Scientist: The target is a bacterial KTSC domain-containing protein: MARQPVHSHALAAIGYSKRLHALEVEFISGAIYRYSNVPPQVYRDFLSAASKAQFYDANVRGHFPSVHVKPPRT

The starting nanobody, numbered sequentially, is: QLQLVESGGGLVQAGGSLRLSCTASGSPNSMGWFRQGPGKEREFVAYIRLSDGKTYYADSVKGRFTISRDNAKNTLYLQMNSLKSEDTAVYYCAAYNPSYGSAMVWGKGTRVTVSS

Modelled complex:
């Protein structure tokens, strides 16, 4: 899944698959989580959010099922 | 645990209306509707975040469908107006709360058929 870079102290990139309704969130640490059943409109709001970290915490984490795709580098 | 029961599907003429219901047995953080038409992949329809009532709609249904919830009955509704033949699908209620496990919970689905 292609991810685009974002400006954030905690997040490095985000990506979305419309076909799969899947959101990937890449952290500065190198960790990657994939969220399932995410509406494409949530992704659009994520991209336009002033604070990516605050949006993630309020709207994504704990609101959609997730899998840990890649651990942090440390 | 979290269980969902849908109802309200049926046969309806184009231009008509239906209301789908989904009753939850637990306390989801979020709920929504997805649908799968004949020979198609499952697609997003509508979503509501239950903590603050934020809603999202697929572009194809915006302005025609309304998602809502009755907190007292723990029931999610989808009001479908101005129905088109393209809306023919099995509609699935979905809910998520990480306290119940790591997976989305799905209902069995309710069939909606829109005839011309």
């Amino acid at each position: 899944m292609a991810r685009q870079p974002v400006h954030s102290h905690a997040l490095a990139a985000i990506g979305y698959s419309k076909r799969l309704h899947a959101l990937e969130v890449e952290f500065i640490s190198g960790a990657i989580y994939r969220y399932s059943n995410v509406p494409p409109q949530v992704y659009r709001d994520f991209l336009s959010a002033a604070s990516k970290a605050q949006f993630y915490d309020a709207n994504v984490r704990g609101h959609f099922p997730s899998v840990h795709v890649k651990p942090p580098r440390t | 645990q979290l269980q969902l029961v849908e109802s309200g599907g049926g046969l309806v003429q184009a231009g008509g209306s239906l209301r789908l219901s989904c009753t939850a047995s637990g306390s989801p953080n979020s709920m929504g509707w997805f649908r799968q038409g004949p020979g198609k992949e499952r697609e997003f329809v509508a979503y509501i975040r239950l903590s603050d009532g934020k809603t999202y709609y697929a572009d194809s249904v915006k302005g025609r469908f309304t998602i809502s919830r009755d907190n007292a009955k723990n029931t999610l509704y989808l009001q479908m107006n101005s129905l088109k033949s393209e809306d023919t699908a099995v509609y699935y209620c979905a809910a998520y709360n990480p306290s119940y496990g790591s997976a989305m919970v799905w209902g069995k689905g309710t069939r909606v058929t829109v005839s011309s």

Colleague: Every structure and outcome here is a computed prediction, unconfirmed by experiment.

Scientist: Binder Y96, in CDR3, lies against the target loop of G62, H63, F64 and P65. Would you rate Y96H as positive, negative or null for affinity?

Colleague: Negative, the prediction says. The variant has no reliable placement on the target. Histidine's smaller, more polar ring may cover that loop poorly.

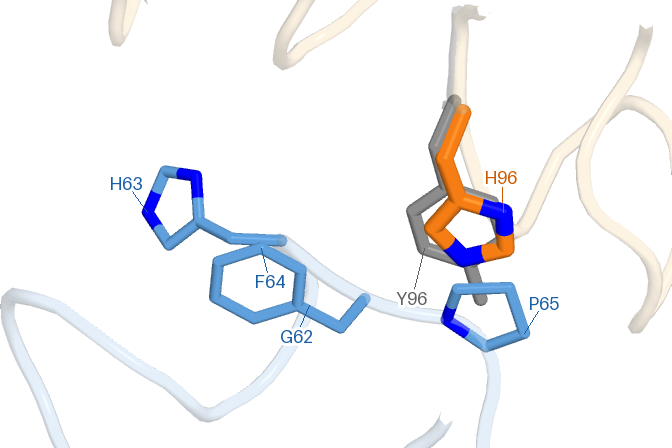
Binder Y96H beside target G62, H63, F64 and P65, with the old side chain gray, the new one orange and target residues blue. Dashes in these pictures mark polar contacts in a single prediction; the text goes by what most predictions agree on, which may be fewer bonds.

Scientist: Binder Y56, at the edge of CDR2, touches Q41, V42 and D45 on a target helix and hydrogen-bonds to D45. What does Y56F do to affinity?

Colleague: It reduces predicted affinity, and no trustworthy binding arrangement emerges. Only the hydroxyl is removed, which suggests that a ring of this size needs its polar group here.

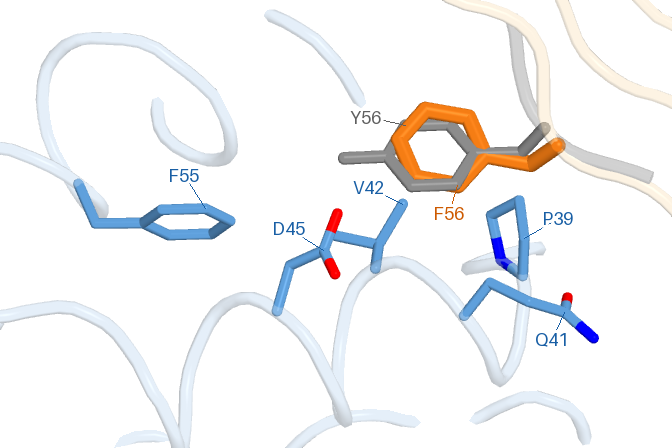
Binder Y56F with target P39, Q41, V42, D45 and F55.

Scientist: At that same helix contact, is binding gained or reduced with Y56W?

Colleague: Gained, as modelled, so W56 is carried forward. It keeps target Q41, V42 and the hydrogen bond to D45, and reaches N59. Binder R49 also gains a hydrogen bond to the backbone of target A58. The indole probably covers more surface while still offering a donor.

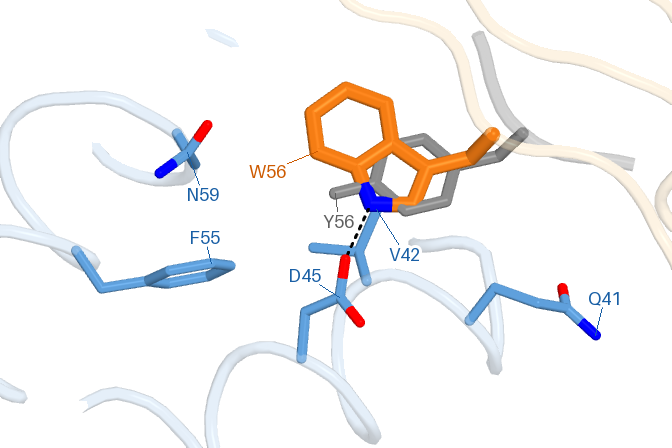
Binder Y56W with target Q41, V42, D45, F55 and N59.

Scientist: Back to binder Y96, on the target's G62 to P65 loop. Will Y96W let the binder engage more strongly?

Colleague: No, it is predicted to engage less strongly than the best design so far. W96 keeps the loop contacts and hydrogen-bonds to the backbone of target H63, but binder N29 loses its bond to target G62, and binder W56 leaves target N59. The extra bulk may unsettle other contacts.

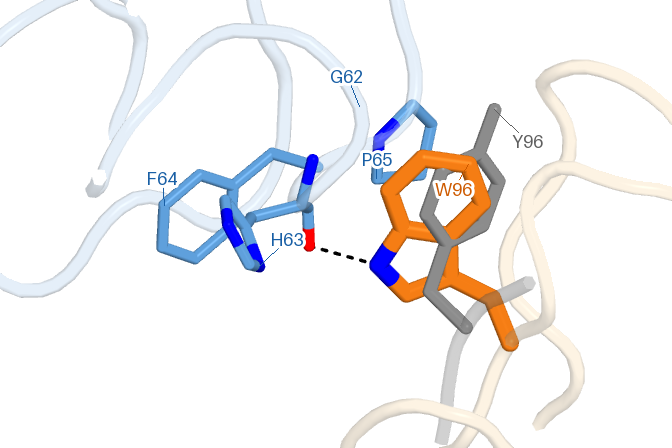
Binder Y96W with target G62, H63, F64 and P65.

Scientist: Binder A103, in CDR3, only grazes target P65. Is A103E positive, negative or null for affinity?

Colleague: Null, by prediction, so alanine stays. Glutamate also just brushes P65, probably too far out for its charge to matter.

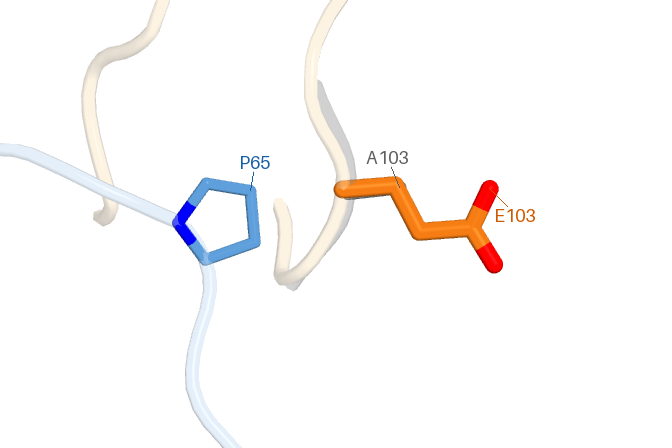
Binder A103E with target P65.

Scientist: Next door, binder M104 rests on target loop residues N37 and P65. What does M104N do to affinity?

Colleague: It lowers the computed affinity. Asparagine touches the same residues, so the contacts don't explain it. Perhaps a polar amide is costly to bury without a hydrogen-bond partner.

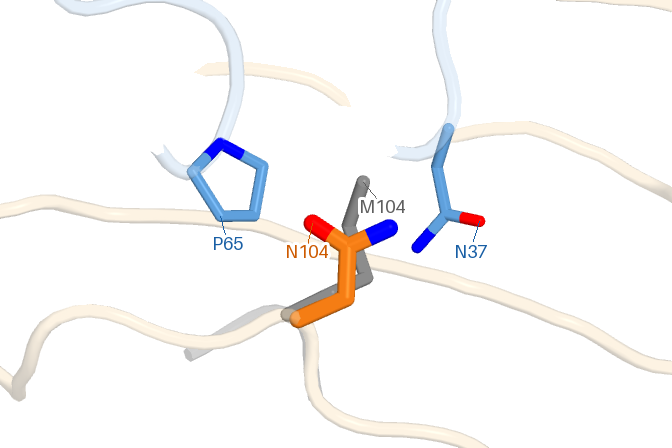
Binder M104N with target N37 and P65.

Scientist: Binder R49, in CDR2, hydrogen-bonds to target N59 and the A58 backbone, and leans on H63. Is binding gained or reduced with R49F?

Colleague: A gain is predicted, and F49 joins W56 in the best design so far. The ring sits against target N59, H63 and F64, and binder K54 now hydrogen-bonds to N59. Binder W56 trades its D45 bond and N59 contact for packing against target D45 and F55, while binder P98 leaves target G62. Aromatic packing may help, though much shifts at once.

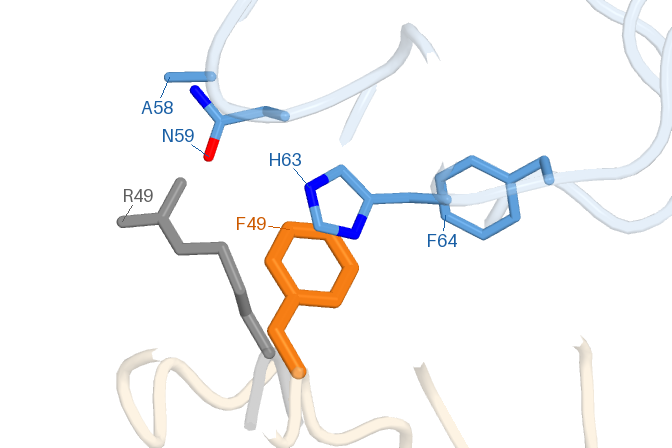
Binder R49F with target A58, N59, H63 and F64.

Scientist: With F49 in place, binder Y96 still spans target G62 to P65. Will Y96W strengthen engagement in this setting?

Colleague: No, expected binding is about the same, and tyrosine stays. W96 covers the same loop, and binder W56 regains target N59. The cost of tryptophan seems to depend on the rest of the interface.

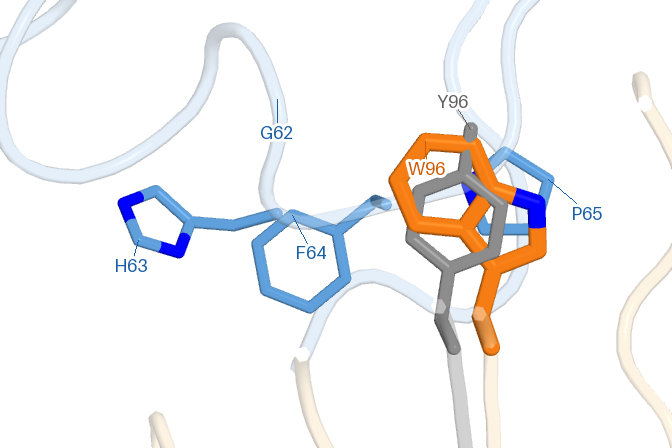
Binder Y96W with target G62, H63, F64 and P65.

Scientist: Binder A103 still only skims target P65. How would you rate A103E alongside F49?

Colleague: Null for predicted affinity, so it isn't kept. Glutamate hardly reaches P65 either. Binder W56 swaps its packing against target D45 and F55 for a hydrogen bond to D45, apparently an even trade.

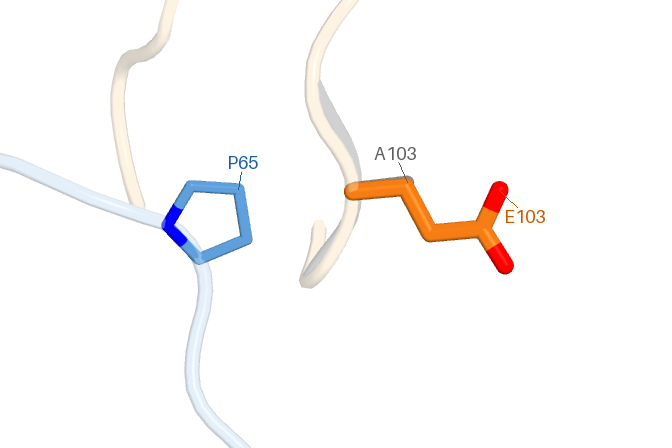
Binder A103E with target P65.

Scientist: What does Y96R do to affinity, replacing the binder's ring on target G62 to P65 with a flexible, charged chain?

Colleague: It sharply reduces predicted affinity. Arginine hydrogen-bonds to the target's G62 backbone and touches F64 and P65, but not H63. Binder S30 loses its bond to H63, and binder W106 loses target N37. A new hydrogen bond apparently can't replace a broad ring.

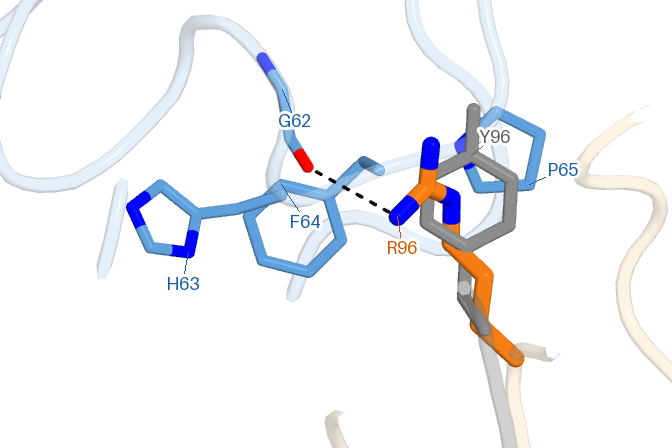
Binder Y96R with target G62, H63, F64 and P65.

Scientist: Is binding gained or reduced with Y96V, which offers that same target loop a small hydrophobic side chain?

Colleague: Greatly reduced, in the prediction. Valine reaches only target P65, and binder F34 and W106 both lose target N37. Hydrophobicity without reach seems insufficient.

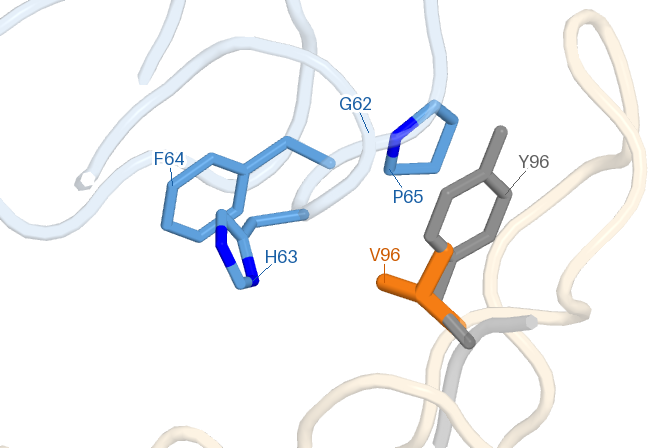
Binder Y96V with target G62, H63, F64 and P65.

Scientist: Binder N29, in CDR1, hydrogen-bonds to the backbone of target G62. Will N29Y let it engage more strongly?

Colleague: No, about as strongly, as computed, so asparagine stays. Tyrosine loses the bond and scarcely meets G62, and binder Y96 also loses that contact. The hold on G62 therefore looks dispensable.

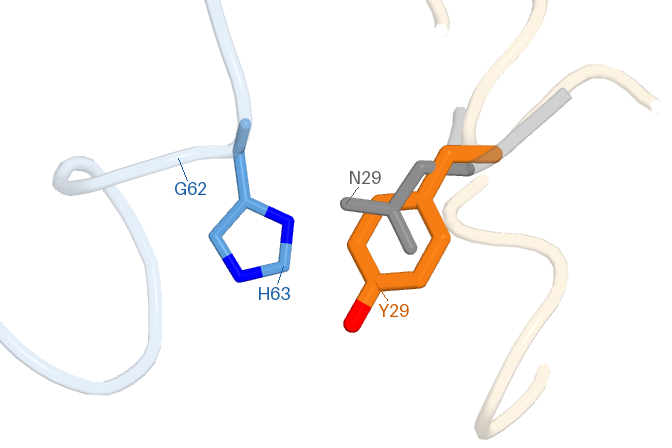
Binder N29Y with target G62 and H63.

Scientist: Binder F49 lies against target N59, H63 and F64. Rate F49K as positive, negative or null.

Colleague: Null is the prediction, and F49 stays. Lysine hydrogen-bonds to target N59 and the A58 backbone and touches H63. Binder W56 and P98 revert to the contacts they had with R49, and binder K54 loses its bond. Lysine thus mimics arginine yet matches phenylalanine, so a ring isn't required, and the contacts don't explain why arginine fares worse.

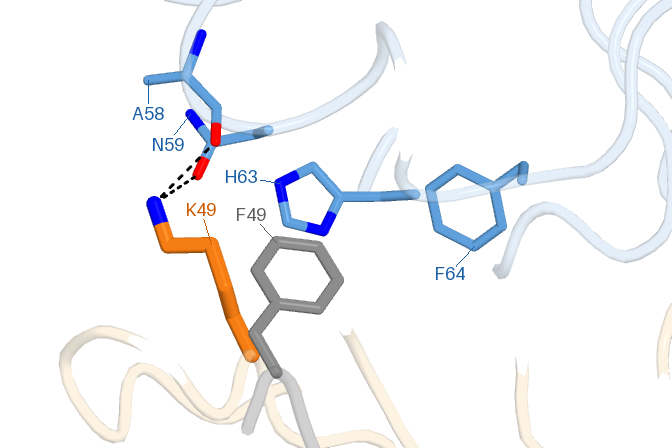
Binder F49K with target A58, N59, H63 and F64.

Scientist: What does Y96D do to affinity, putting a carboxylate where the binder's ring meets target G62 to P65?

Colleague: Predicted affinity falls steeply, with no dependable pose to inspect. Aspartate is probably too short to cover the loop and costly to strip of water.

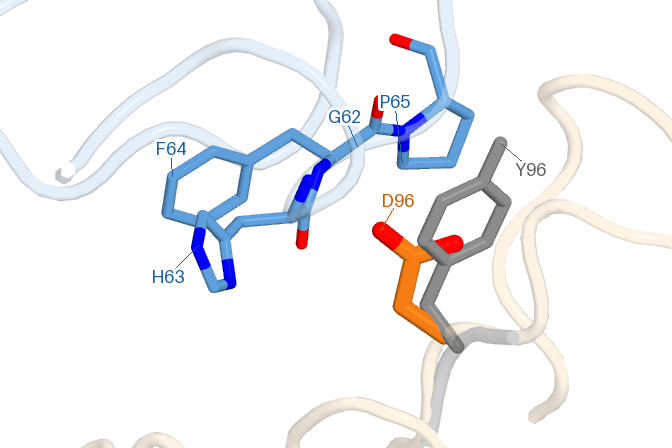
Binder Y96D laid onto the earlier design's pose, with target G62, H63, F64 and P65.

Scientist: Binder S30, in CDR1, hydrogen-bonds to the backbone of target H63. Is binding gained or reduced with S30Q?

Colleague: Neither; modelled binding is essentially unchanged, and serine stays. Glutamine bonds to H63 and rests against it, while binder Y96 loses target G62. Binder W56 again exchanges packing on target D45 and F55 for the D45 bond. Either side chain seems able to hold H63.

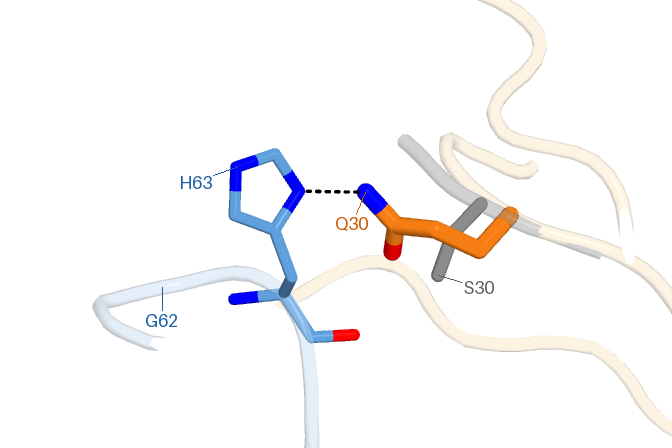
Binder S30Q with target G62 and H63.

Scientist: Return to binder F49, against target N59, H63 and F64. Will F49E make engagement stronger?

Colleague: No, far weaker by prediction, and the variant finds no convincing placement. Since phenylalanine, lysine and arginine all fit here, the negative charge is the likely problem.

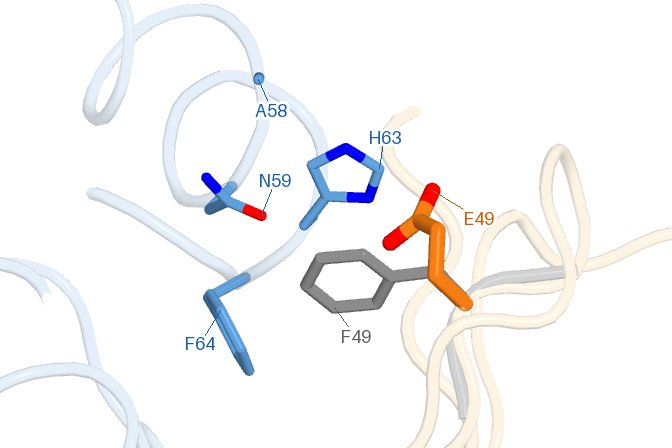
Binder F49E laid onto the earlier design's pose, with target A58, N59, H63 and F64.

Scientist: Binder M104 contacts target N37 and P65. Is M104A positive, negative or null for affinity?

Colleague: Positive, as predicted, so A104 enters the best design so far. Alanine touches only P65, and no new contact explains the gain. Given the asparagine result, a small nonpolar group may suit this spot by avoiding both crowding and a buried amide.

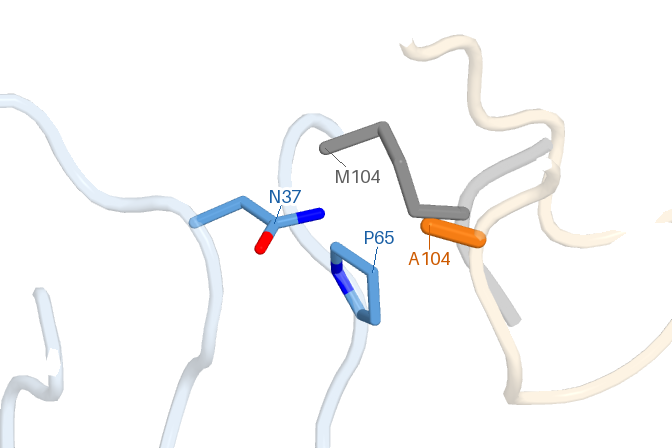
Binder M104A with target N37 and P65.

Scientist: Binder S102, in CDR3, lightly brushes target P65 and the strand residue S66. What does S102A do to affinity?

Colleague: It leaves predicted affinity about where it is, so serine stays. Alanine makes the same glancing contacts, suggesting that the hydroxyl contributes little.

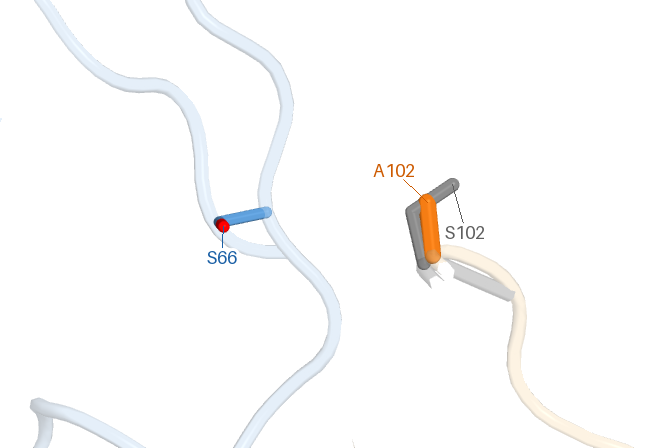
Binder S102A with target S66.

Scientist: Binder W56 now rests against target Q41, V42 and N59. Is binding gained or reduced with W56Q?

Colleague: Heavily reduced, the prediction says, with no reliable arrangement of the complex. Glutamine can donate a hydrogen bond, but probably lacks the broad face this helical surface needs.

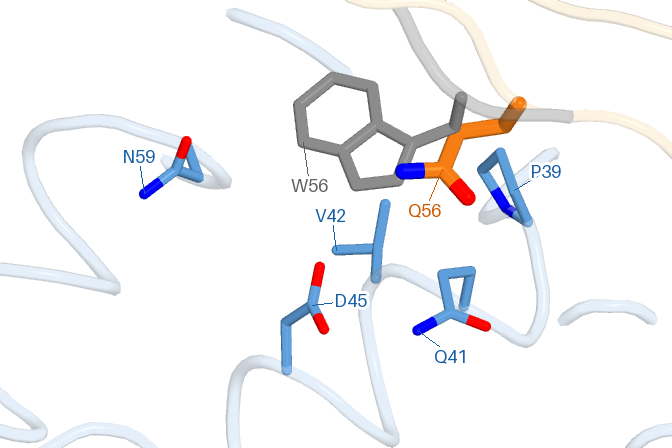
Binder W56Q with target P39, Q41, V42, D45 and N59.

Scientist: Which design is best overall?

Colleague: The one carrying the substitutions R49F, Y56W and M104A. It is predicted to bind far better than the start, with a confidently modelled interface: QLQLVESGGGLVQAGGSLRLSCTASGSPNSMGWFRQGPGKEREFVAYIFLSDGKTWYADSVKGRFTISRDNAKNTLYLQMNSLKSEDTAVYYCAAYNPSYGSAAVWGKGTRVTVSS

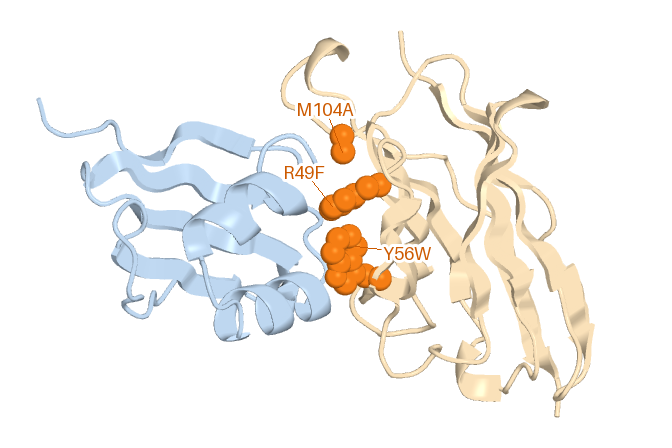
The final complex, with the target pale blue, the binder pale orange and side chains that differ from the start as orange spheres.

Scientist: So what does this target want from a binder?

Colleague: The predictions favor large aromatics at binder positions 56 and 96. Tryptophan does best at 56, against target Q41, V42 and N59. Tyrosine suits 96, across the target's G62 to P65 loop, where tryptophan at most equals it. Position 49 takes phenylalanine or lysine beside target N59 and H63, and 104 favors little alanine against target P65.

Around these, binder F34, F44, Y47 and W106 cover the target's H21, N37 and P39 region, binder E41 meets target R19, and binder D59 forms a salt bridge with target R44, though no variant probes their importance. The substitutions tried at binder 29, 30, 102 and 103 make little difference.

The predictions argue against phenylalanine at 56, histidine at 96 and asparagine at 104, and most strongly against glutamine at 56, glutamate at 49, and arginine, valine or aspartate in place of the ring at 96.